The target is a cupin type-2 domain-containing protein from Bacilli.

Target sequence, possibly one domain of the protein: MIEKDLNQSTIFPIGEKIDNDYFVGDAYLSMLTTQSNPIGNVTFAPNARNNWHTHEGGQILLVIGGEGYYQEEGKVAQRLKAGDVVEIAAGIKHWHGAASDSWFVHLAIVRDPSKGDTTWLEPVSESQYQEANQSK

Starting nanobody, numbered sequentially along the chain: QVQLQESGGGLVQAGGSLRLSCAASGNTISYYVVGWYRQAPGKEREFVAGIGDGETNYADSVKGRFTISRDNAKNTVYLQMNSLKPEDTAVYYCAARHYILSIRYWGQGTQVTVSS

This is the structural model for those sequences.
């Protein structure tokens, strides 16, 4: 059962389902801290991902479970696994989410809390997502 | 998602005080940076005050007169407005931006009218 497989990454609670238009598929968020640099635990079901977006203040992802992808506009998607760190520069258009065959769990760290805006853009199309899943 | 409902507006004479409330439902207000904004007729909406985790910020025009605060137990943010001036007349809006998701939600506004 996929939820039992997630138990290997139960360092933090799965939290509540994200209910907005900027995510495809099921994703969950547990707020861990809101001090200084807010941190959330984000969990994506297989095939789930967020839309293309930018962070005004950048973001740091710490992968703690499963496998997923990170992709910047114009670059090849990078497959991620537990232990990987992604440092997302301010203003870089990107997306991230689970691989088609795995749940994906990462911490999201607000890098510069004074610059908290995210610009949410278009969904990652099915063809873009399928292409990303061919990356090793 | 969070829904925001402002209250506490009304008519007050210059030099008086009002306390605005922004009651949140549907999610915990402490997951958001919350701010008050205002819009006078014919003007652009402008920032008034904001509150995050232990941090407050104020527009220069209200600093020293307005105080923003948060009561997590009541899931509510307040704006205490003292020494009110006619130029404070506006519709006051509460807005909340999620720390991680950065999605911004707005209340419907409450009218504050300061008579000279």
């Amino acid at each position: 059962m996929i939820e039992k497989d997630l138990n290997q990454s139960t360092i933090f609670p799965i939290g509540e389902k994200i209910d907005n238009d900027y995510f495809v598929g099921d994703a969950y968020l547990s707020m861990l801290t809101t001090q200084s640099n807010p941190i959330g635990n984000v969990t994506f079901a297989p095939n789930a991902r967020n839309n293309w977006h930018t962070h005004e203040g950048g973001q740091i992802l710490l992968v703690i479970g499963g496998e997923g992808y990170y992709q910047e506009e114009g670059k090849v998607a990078q497959r991620l696994k537990a232990g990987d760190v992604v440092e997302i520069a301010a203003g870089i258009k990107h997306w991230h989410g689970a691989a088609s065959d795995s749940w994906f769990v990462h911490l999201a760290i607000v890098r510069d809390p004074s610059k908290g805006d995210t610009t949410w853009l278009e969904p990652v199309s099915e063809s873009q997502y399928q292409e990303a899943n061919q990356s090793k | 998602q969070v829904q925001l409902q402002e209250s506490g507006g009304g008519l007050v004479q210059a030099g008086g005080s009002l306390r605005l409330s922004c009651a949140a439902s549907g999610n915990t207000i402490s997951y958001y940076v919350v701010g008050w904004y205002r819009q006078a007729p014919g003007k652009e909406r402008e920032f008034v005050a904001g509150i995050g985790d232990g941090e407050t910020n104020y527009a220069d025009s209200v600093k020293g007169r307005f105080t923003i605060s948060r009561d997590n137990a009541k899931n509510t943010v307040y704006l205490q407005m003292n020494s009110l001036k006619p130029e404070d007349t506006a519709v006051y809006y509460c807005a909340a931006r999620h720390y991680i998701l950065s999605i911004r939600y707005w209340g419907q506004g409450t009218q504050v009218t300061v008579s000279s």

All structures and effects on binding described here come from computation, not from experiment.

What happens when the nanobody's CDR3 takes p.His98Arg and p.Leu101Tyr together? This candidate is predicted to impair binding severely. Originally, His98 rests on the target's Met31, while Leu101 meets the target's Ile18, Phe23 and Leu29 and makes a backbone hydrogen bond to Trp120. The altered nanobody cannot be placed reliably, so neither swap can be singled out. The starting design remains the current lead.

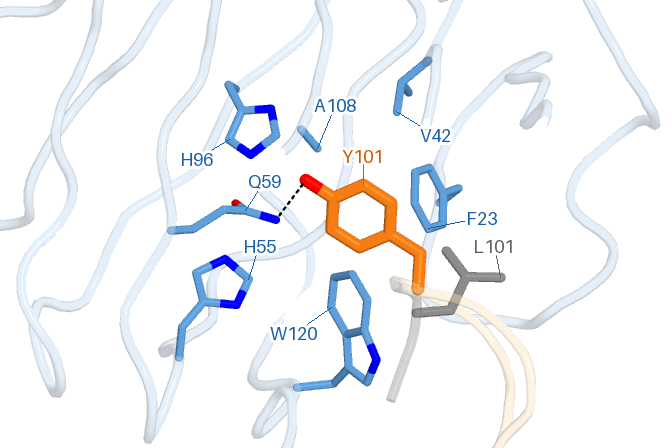
The p.Leu101Tyr swap near target Phe23, His55, Gln59 and Trp120, with the old side chain gray, the new one orange and target residues blue. Here and below, any dashes link polar atoms that lie close in one sampled model; the text counts only contacts that most of the models share.

How does the CDR3 pair p.Tyr99Leu and p.Ile103Val fare? Together they are predicted to improve binding, and both enter the current lead. Leu99 keeps the tyrosine's contacts with target Thr34 and Pro38 and adds Met31, while Val103 holds target Tyr22 but loses Asn20. Target Thr34 also trades contact with binder Asp53 for binder Tyr31. Leucine may fit this largely nonpolar patch better, though either swap could supply the gain.

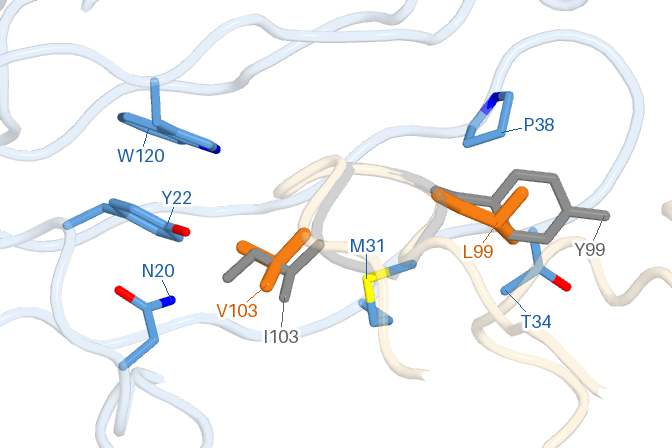
The p.Tyr99Leu and p.Ile103Val swaps with target Asn20, Tyr22, Met31, Thr34 and Pro38.

What does p.Ile100Trp do in CDR3? It is predicted to impair binding greatly and is dropped. Ile100 lies against target Leu29, Met31, Pro38, Ile39 and Gly40. Tryptophan gives up Ile39 and Gly40 for Val42 and Ala108, hydrogen bonding to the Ala108 backbone. Meanwhile, binder Arg97 loses target Gly116 and binder Leu99 loses target Met31, suggesting that the bulky ring displaces its neighbours.

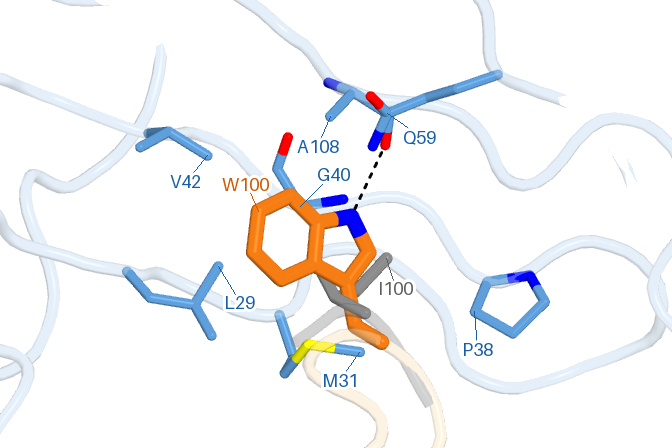
The p.Ile100Trp swap among target Leu29, Met31, Pro38, Val42 and Ala108.

What follows from p.Leu101Asn in CDR3? The swap is predicted to impair binding, so leucine stays. Asparagine retains the backbone hydrogen bond to target Trp120 and leans on that residue, but leaves Ile18, Phe23 and Leu29. A polar amide is probably a poor substitute for leucine against this hydrophobic cluster.

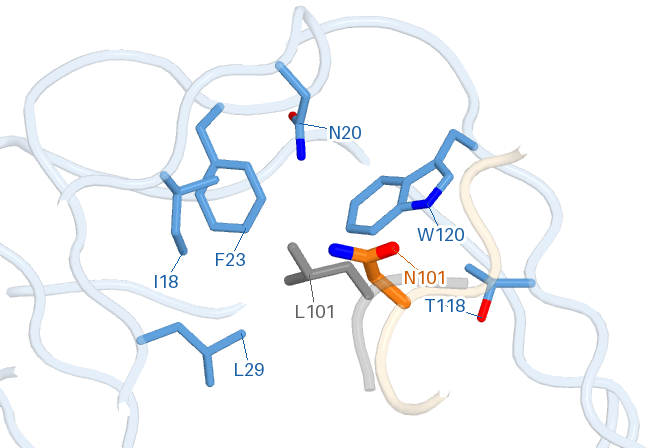
The p.Leu101Asn swap with target Ile18, Phe23, Leu29 and Trp120.

In CDR1, what is the effect of p.Tyr31Ser? This candidate is predicted to impair binding and is set aside. The binder's Tyr31 covers the target's Met31 and Thr34, whereas serine only grazes them. The ring seems to provide reach and packing surface that a short side chain lacks.

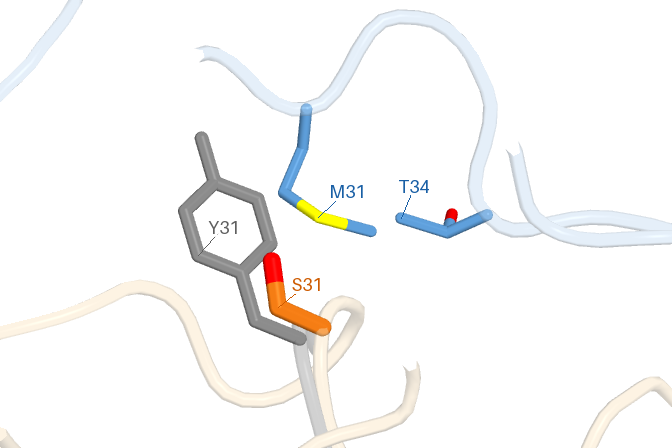
The p.Tyr31Ser swap beside target Met31 and Thr34.

What about p.Tyr31His in CDR1 with p.Ser102Asp in CDR3? The combination is predicted to impair binding, and neither swap is kept. His31 holds target Met31 but not Thr34. Like serine, Asp102 hydrogen bonds to target Thr118, and it exchanges a bond to the Gly116 backbone for bonds to the Asp117 and Thr118 backbones. However, its negative charge sits near target Asp117, which loses its salt bridge with binder Arg97. Reduced packing, repulsion or both could be responsible.

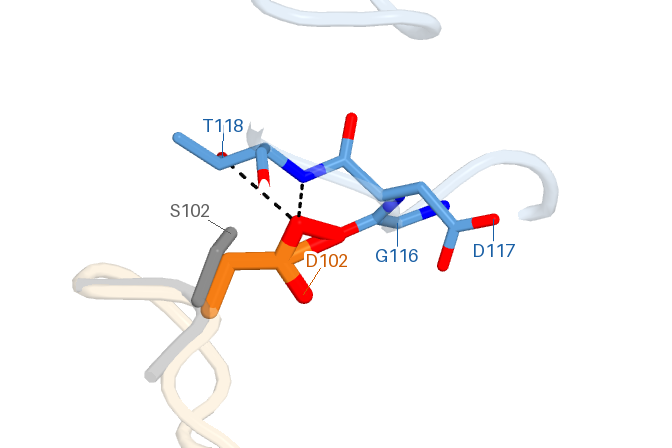
The p.Ser102Asp swap beside target Gly116, Asp117 and Thr118.

How does the design respond to p.Ile100Phe? This swap is predicted to impair binding, leaving isoleucine in place. Phenylalanine reaches target Val42, Ala108 and Val110 while losing Pro38 and Ile39. As with tryptophan, binder Arg97 comes away from target Gly116 and binder Leu99 from target Met31. Both results suggest that a compact, branched side chain suits this site better than an aromatic ring.

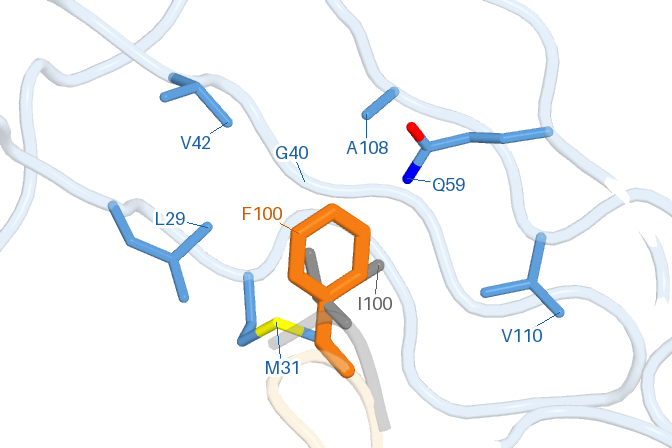
The p.Ile100Phe swap among target Leu29, Met31, Gly40, Val42, Ala108 and Val110.

What comes of p.Asp53Ala in CDR2? It is predicted to improve binding and joins the current lead. Aspartate touches target Gln35 and hydrogen bonds to the Ser36 backbone; alanine sits against Pro38 instead. Binder Val103 gains target Asn20, although binder Arg97 loses its salt bridge to target Asp117 and packing on Gly116, and binder Ile100 loses target Gly40. The contacts alone do not explain the gain, but a methyl group may cost less to bury than a carboxylate.

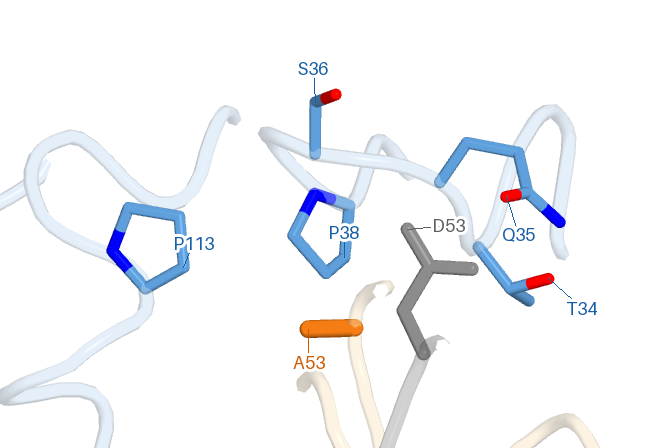
The p.Asp53Ala swap near target Gln35, Ser36 and Pro38.

Where do p.Glu55Lys in CDR2 and p.Val103His in CDR3 take the design? They are predicted to impair binding and are both discarded. Glu55 merely brushes target Ser114, and lysine finds no lasting partner. His103 hydrogen bonds to target Tyr22 but loses valine's contact with Asn20. Binder Ala53 and Gly54 gain backbone hydrogen bonds to target Ser36 and Gln35, while binder Ser102 loses its bond to the target Thr118 backbone. Which swap does the harm is unresolved.

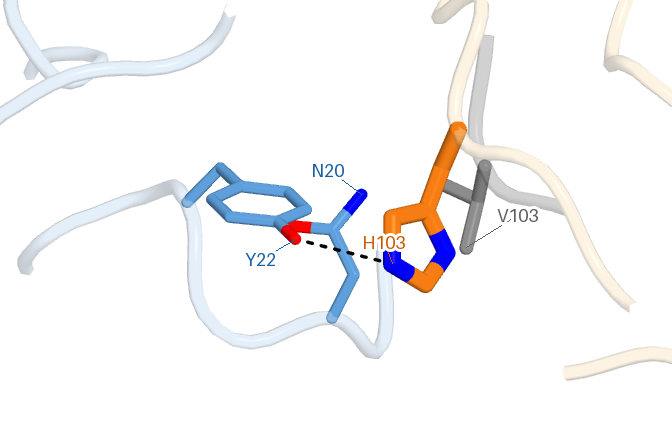
The p.Val103His swap beside target Asn20 and Tyr22.

What does p.Ser102Asp do on its own? It is predicted to impair binding sharply, so serine is retained. Aspartate preserves serine's hydrogen bonds to the side chain and backbone of target Thr118, but presses against target Asp117. Binder Arg97 regains its salt bridge there, while binder Val103 loses target Asn20. Repulsion between the neighbouring carboxylates is the likely cost.

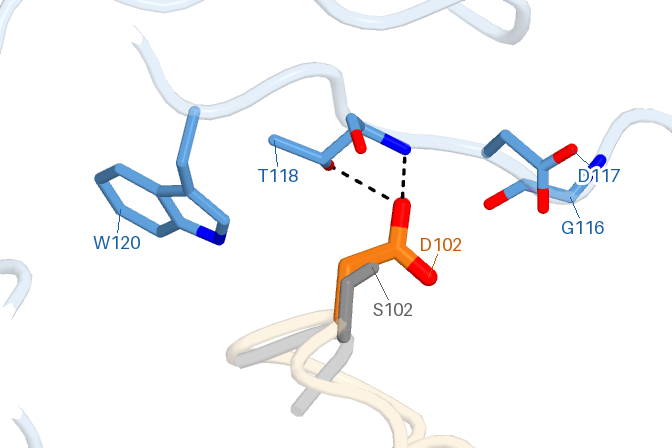
The p.Ser102Asp swap with target Gly116, Asp117, Thr118 and Trp120.

How does p.Gly54Asn in CDR2 compare with the current lead? It is predicted to leave binding essentially unchanged and is not carried forward. Glycine has no persistent target contact, and asparagine only skims target Gln35 and Ser36. The added amide apparently lies too near the edge of the interface to contribute much.

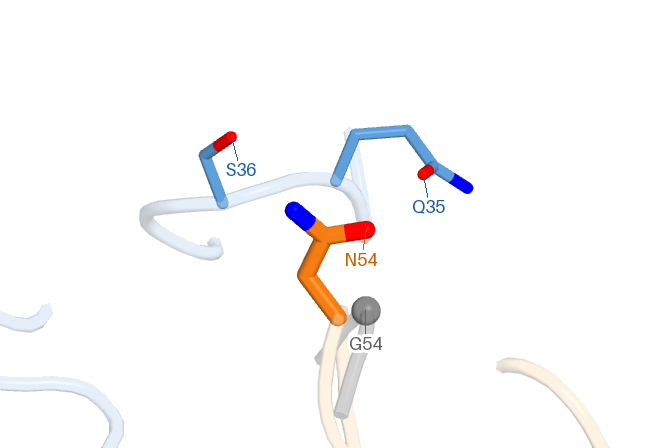
The p.Gly54Asn swap near target Gln35 and Ser36.

What happens with p.Leu99Tyr, which restores the starting residue? The reversal is predicted to impair binding strongly, and leucine stays. Tyrosine keeps target Thr34 and Pro38 but loses Met31, and binder Ile100 slips off target Pro38 and Ile39. New contacts, including a salt bridge from binder Arg97 to target Asp117, do not compensate. This isolated swap suggests that leucine both fits its own site and helps seat Ile100.

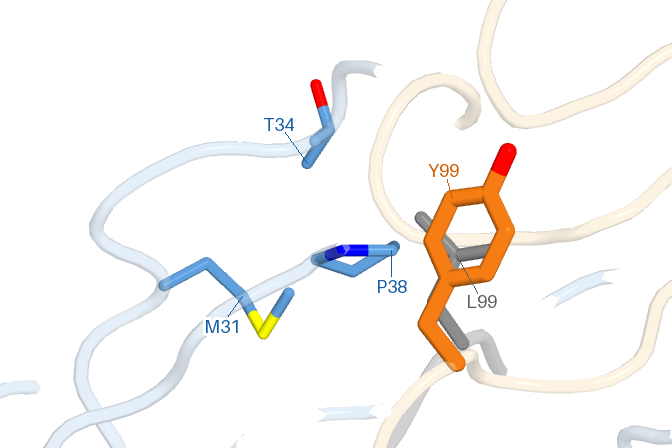
The p.Leu99Tyr swap with target Met31, Thr34 and Pro38.

What is the result of p.Thr56Ile in CDR2 with p.His98Asn in CDR3? This candidate is predicted to impair binding substantially and is rejected. Neither residue at binder position 56 engages the target steadily. His98 lies on target Met31, whereas asparagine scarcely reaches Met31 or Leu29. Binder Ser102 also loses a hydrogen bond to target Thr118, and binder Val103 loses target Asn20. Removing the histidine ring is a plausible cause, but it is not tested alone.

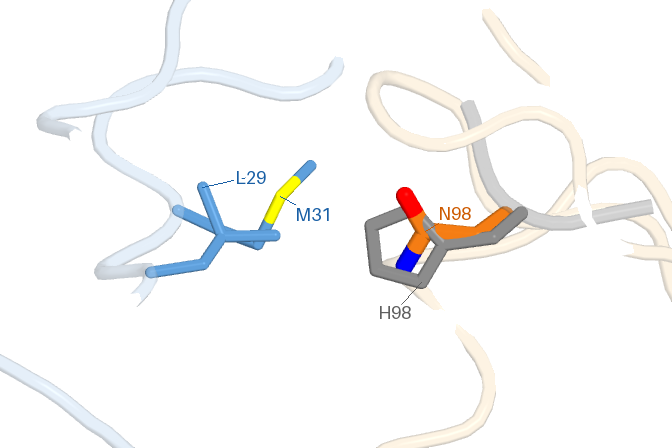
The p.His98Asn swap near target Leu29 and Met31.

What does p.Leu101Val change? It is predicted to impair binding, so the current lead stands. Valine keeps the backbone hydrogen bond to target Trp120 but, like asparagine, misses Ile18, Phe23 and Leu29. Contacts gained by binder Arg97 and Ile100 do not make up for this. Being hydrophobic seems insufficient here without leucine's length.

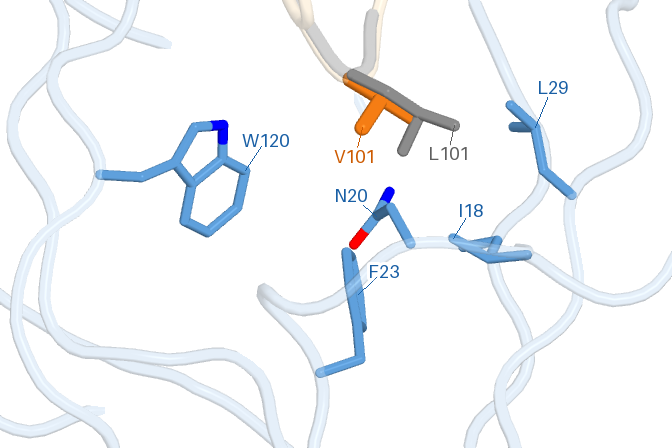
The p.Leu101Val swap with target Ile18, Phe23, Leu29 and Trp120.

How do p.Leu99Tyr and p.Val103Asn behave together? The pair is predicted to impair binding heavily, and neither is adopted. Tyr99 again lacks target Met31, and binder Ile100 again loses target Pro38 and Ile39. Asn103 makes only a glancing contact with target Asn20, where valine meets both Asn20 and Tyr22. Since the tyrosine alone causes a large predicted loss, the asparagine's share is uncertain.

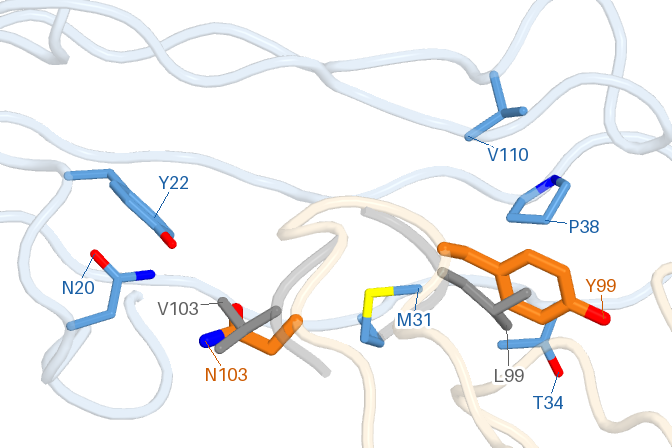
The p.Leu99Tyr and p.Val103Asn swaps with target Asn20, Tyr22, Met31, Thr34 and Pro38.

What effect does p.Glu55Leu have in CDR2? This candidate is predicted to improve binding and becomes the current lead. Glutamate hardly reaches target Ser114, while leucine settles against both Pro113 and Ser114. A nonpolar side chain suits the proline ring and probably turns a marginal position into a useful contact.

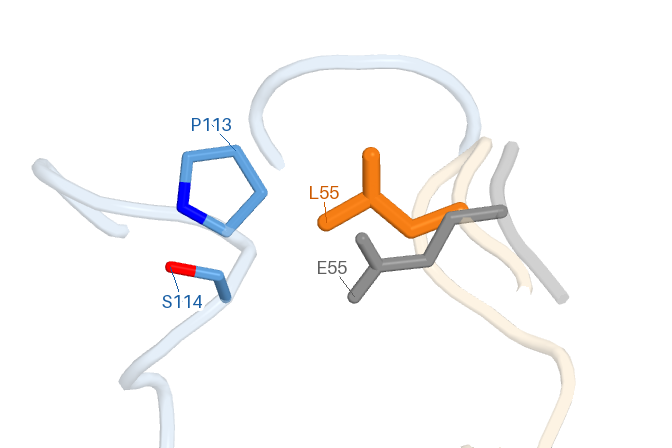
The p.Glu55Leu swap beside target Pro113 and Ser114.

What follows from p.Ser102Gly? The swap is predicted to impair binding and is not kept. In the current lead, serine hydrogen bonds to target Asp117 and the Thr118 backbone, and rests against Thr118. Glycine offers only a bond between its backbone and that of Thr118. Binder Leu55 also loses target Pro113 and Ser114, and binder Val103 loses target Asn20, so serine may help hold the wider interface in position.

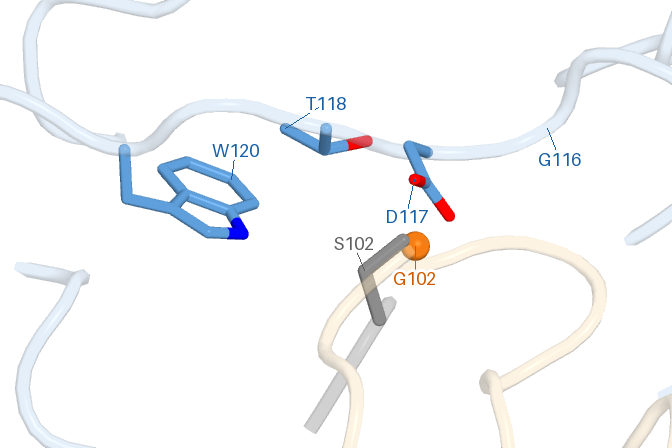
The p.Ser102Gly swap with target Gly116, Asp117, Thr118 and Trp120.

How does p.Ser102Trp fare? It is predicted to impair binding by a wide margin, and serine remains. Tryptophan contacts the target's His55, Gln59 and Thr118 but loses serine's hydrogen bonds, while binder Arg97 stops packing against target Asp117. Taken with aspartate and glycine, this suggests that the position needs a small, uncharged side chain able to hydrogen bond.

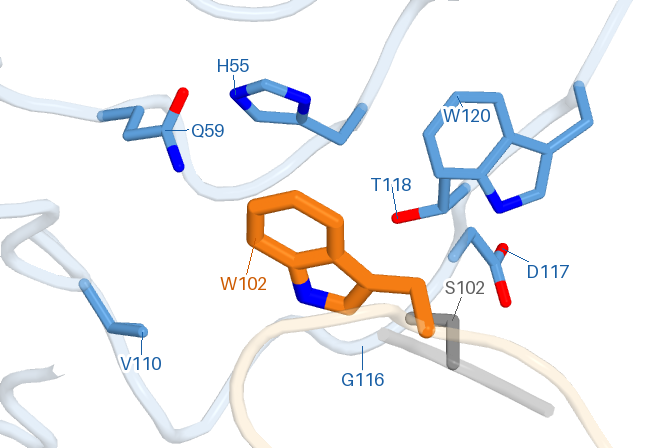
The p.Ser102Trp swap among target His55, Gln59, Asp117 and Thr118.

The best design overall carries p.Asp53Ala, p.Glu55Leu, p.Tyr99Leu and p.Ile103Val. It has a confidently modelled interface and is predicted to bind far better than the starting nanobody.

Final sequence: QVQLQESGGGLVQAGGSLRLSCAASGNTISYYVVGWYRQAPGKEREFVAGIGAGLTNYADSVKGRFTISRDNAKNTVYLQMNSLKPEDTAVYYCAARHLILSVRYWGQGTQVTVSS

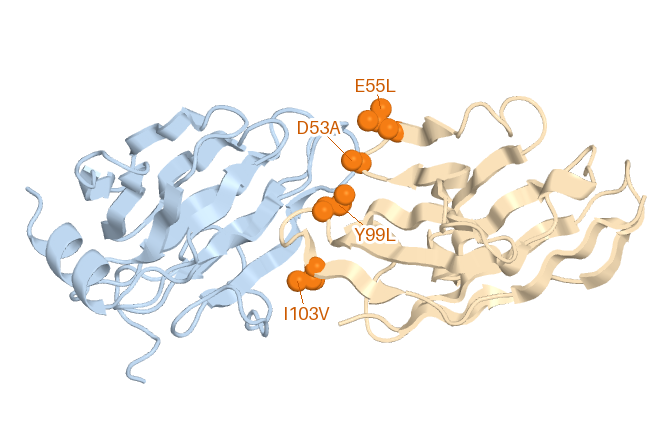
The whole final complex, with the target pale blue, the binder pale orange and side chains that differ from the start as orange spheres.

For this target, the predictions favor a CDR3 core of branched hydrophobic side chains: Leu99 against target Met31, Thr34 and Pro38; Ile100 against target Leu29, Met31 and Pro38; and Leu101 reaching target Ile18, Phe23 and Leu29 while its backbone bonds to Trp120. Next to them, they favor a small, neutral hydrogen-bonding residue, Ser102, facing target Asp117 and Thr118. Binder Arg97 and Arg104 also meet target Asp117, although an Arg97 salt bridge does not by itself signal a better design.

Around this core, the predictions favor the ring of binder Tyr31 over target Met31 and Thr34, and nonpolar CDR2 residues by the target's prolines: Ala53 at Pro38 and Leu55 at Pro113. Binder His98 on target Met31 and binder Val103 on target Asn20 and Tyr22 are reasonable to retain, though neither is varied alone. The choices predicted to impair binding, and so to avoid, are aromatic rings at binder positions 99 and 100, shorter side chains at 31 and 101, and negative charge, bulk or no side chain at 102.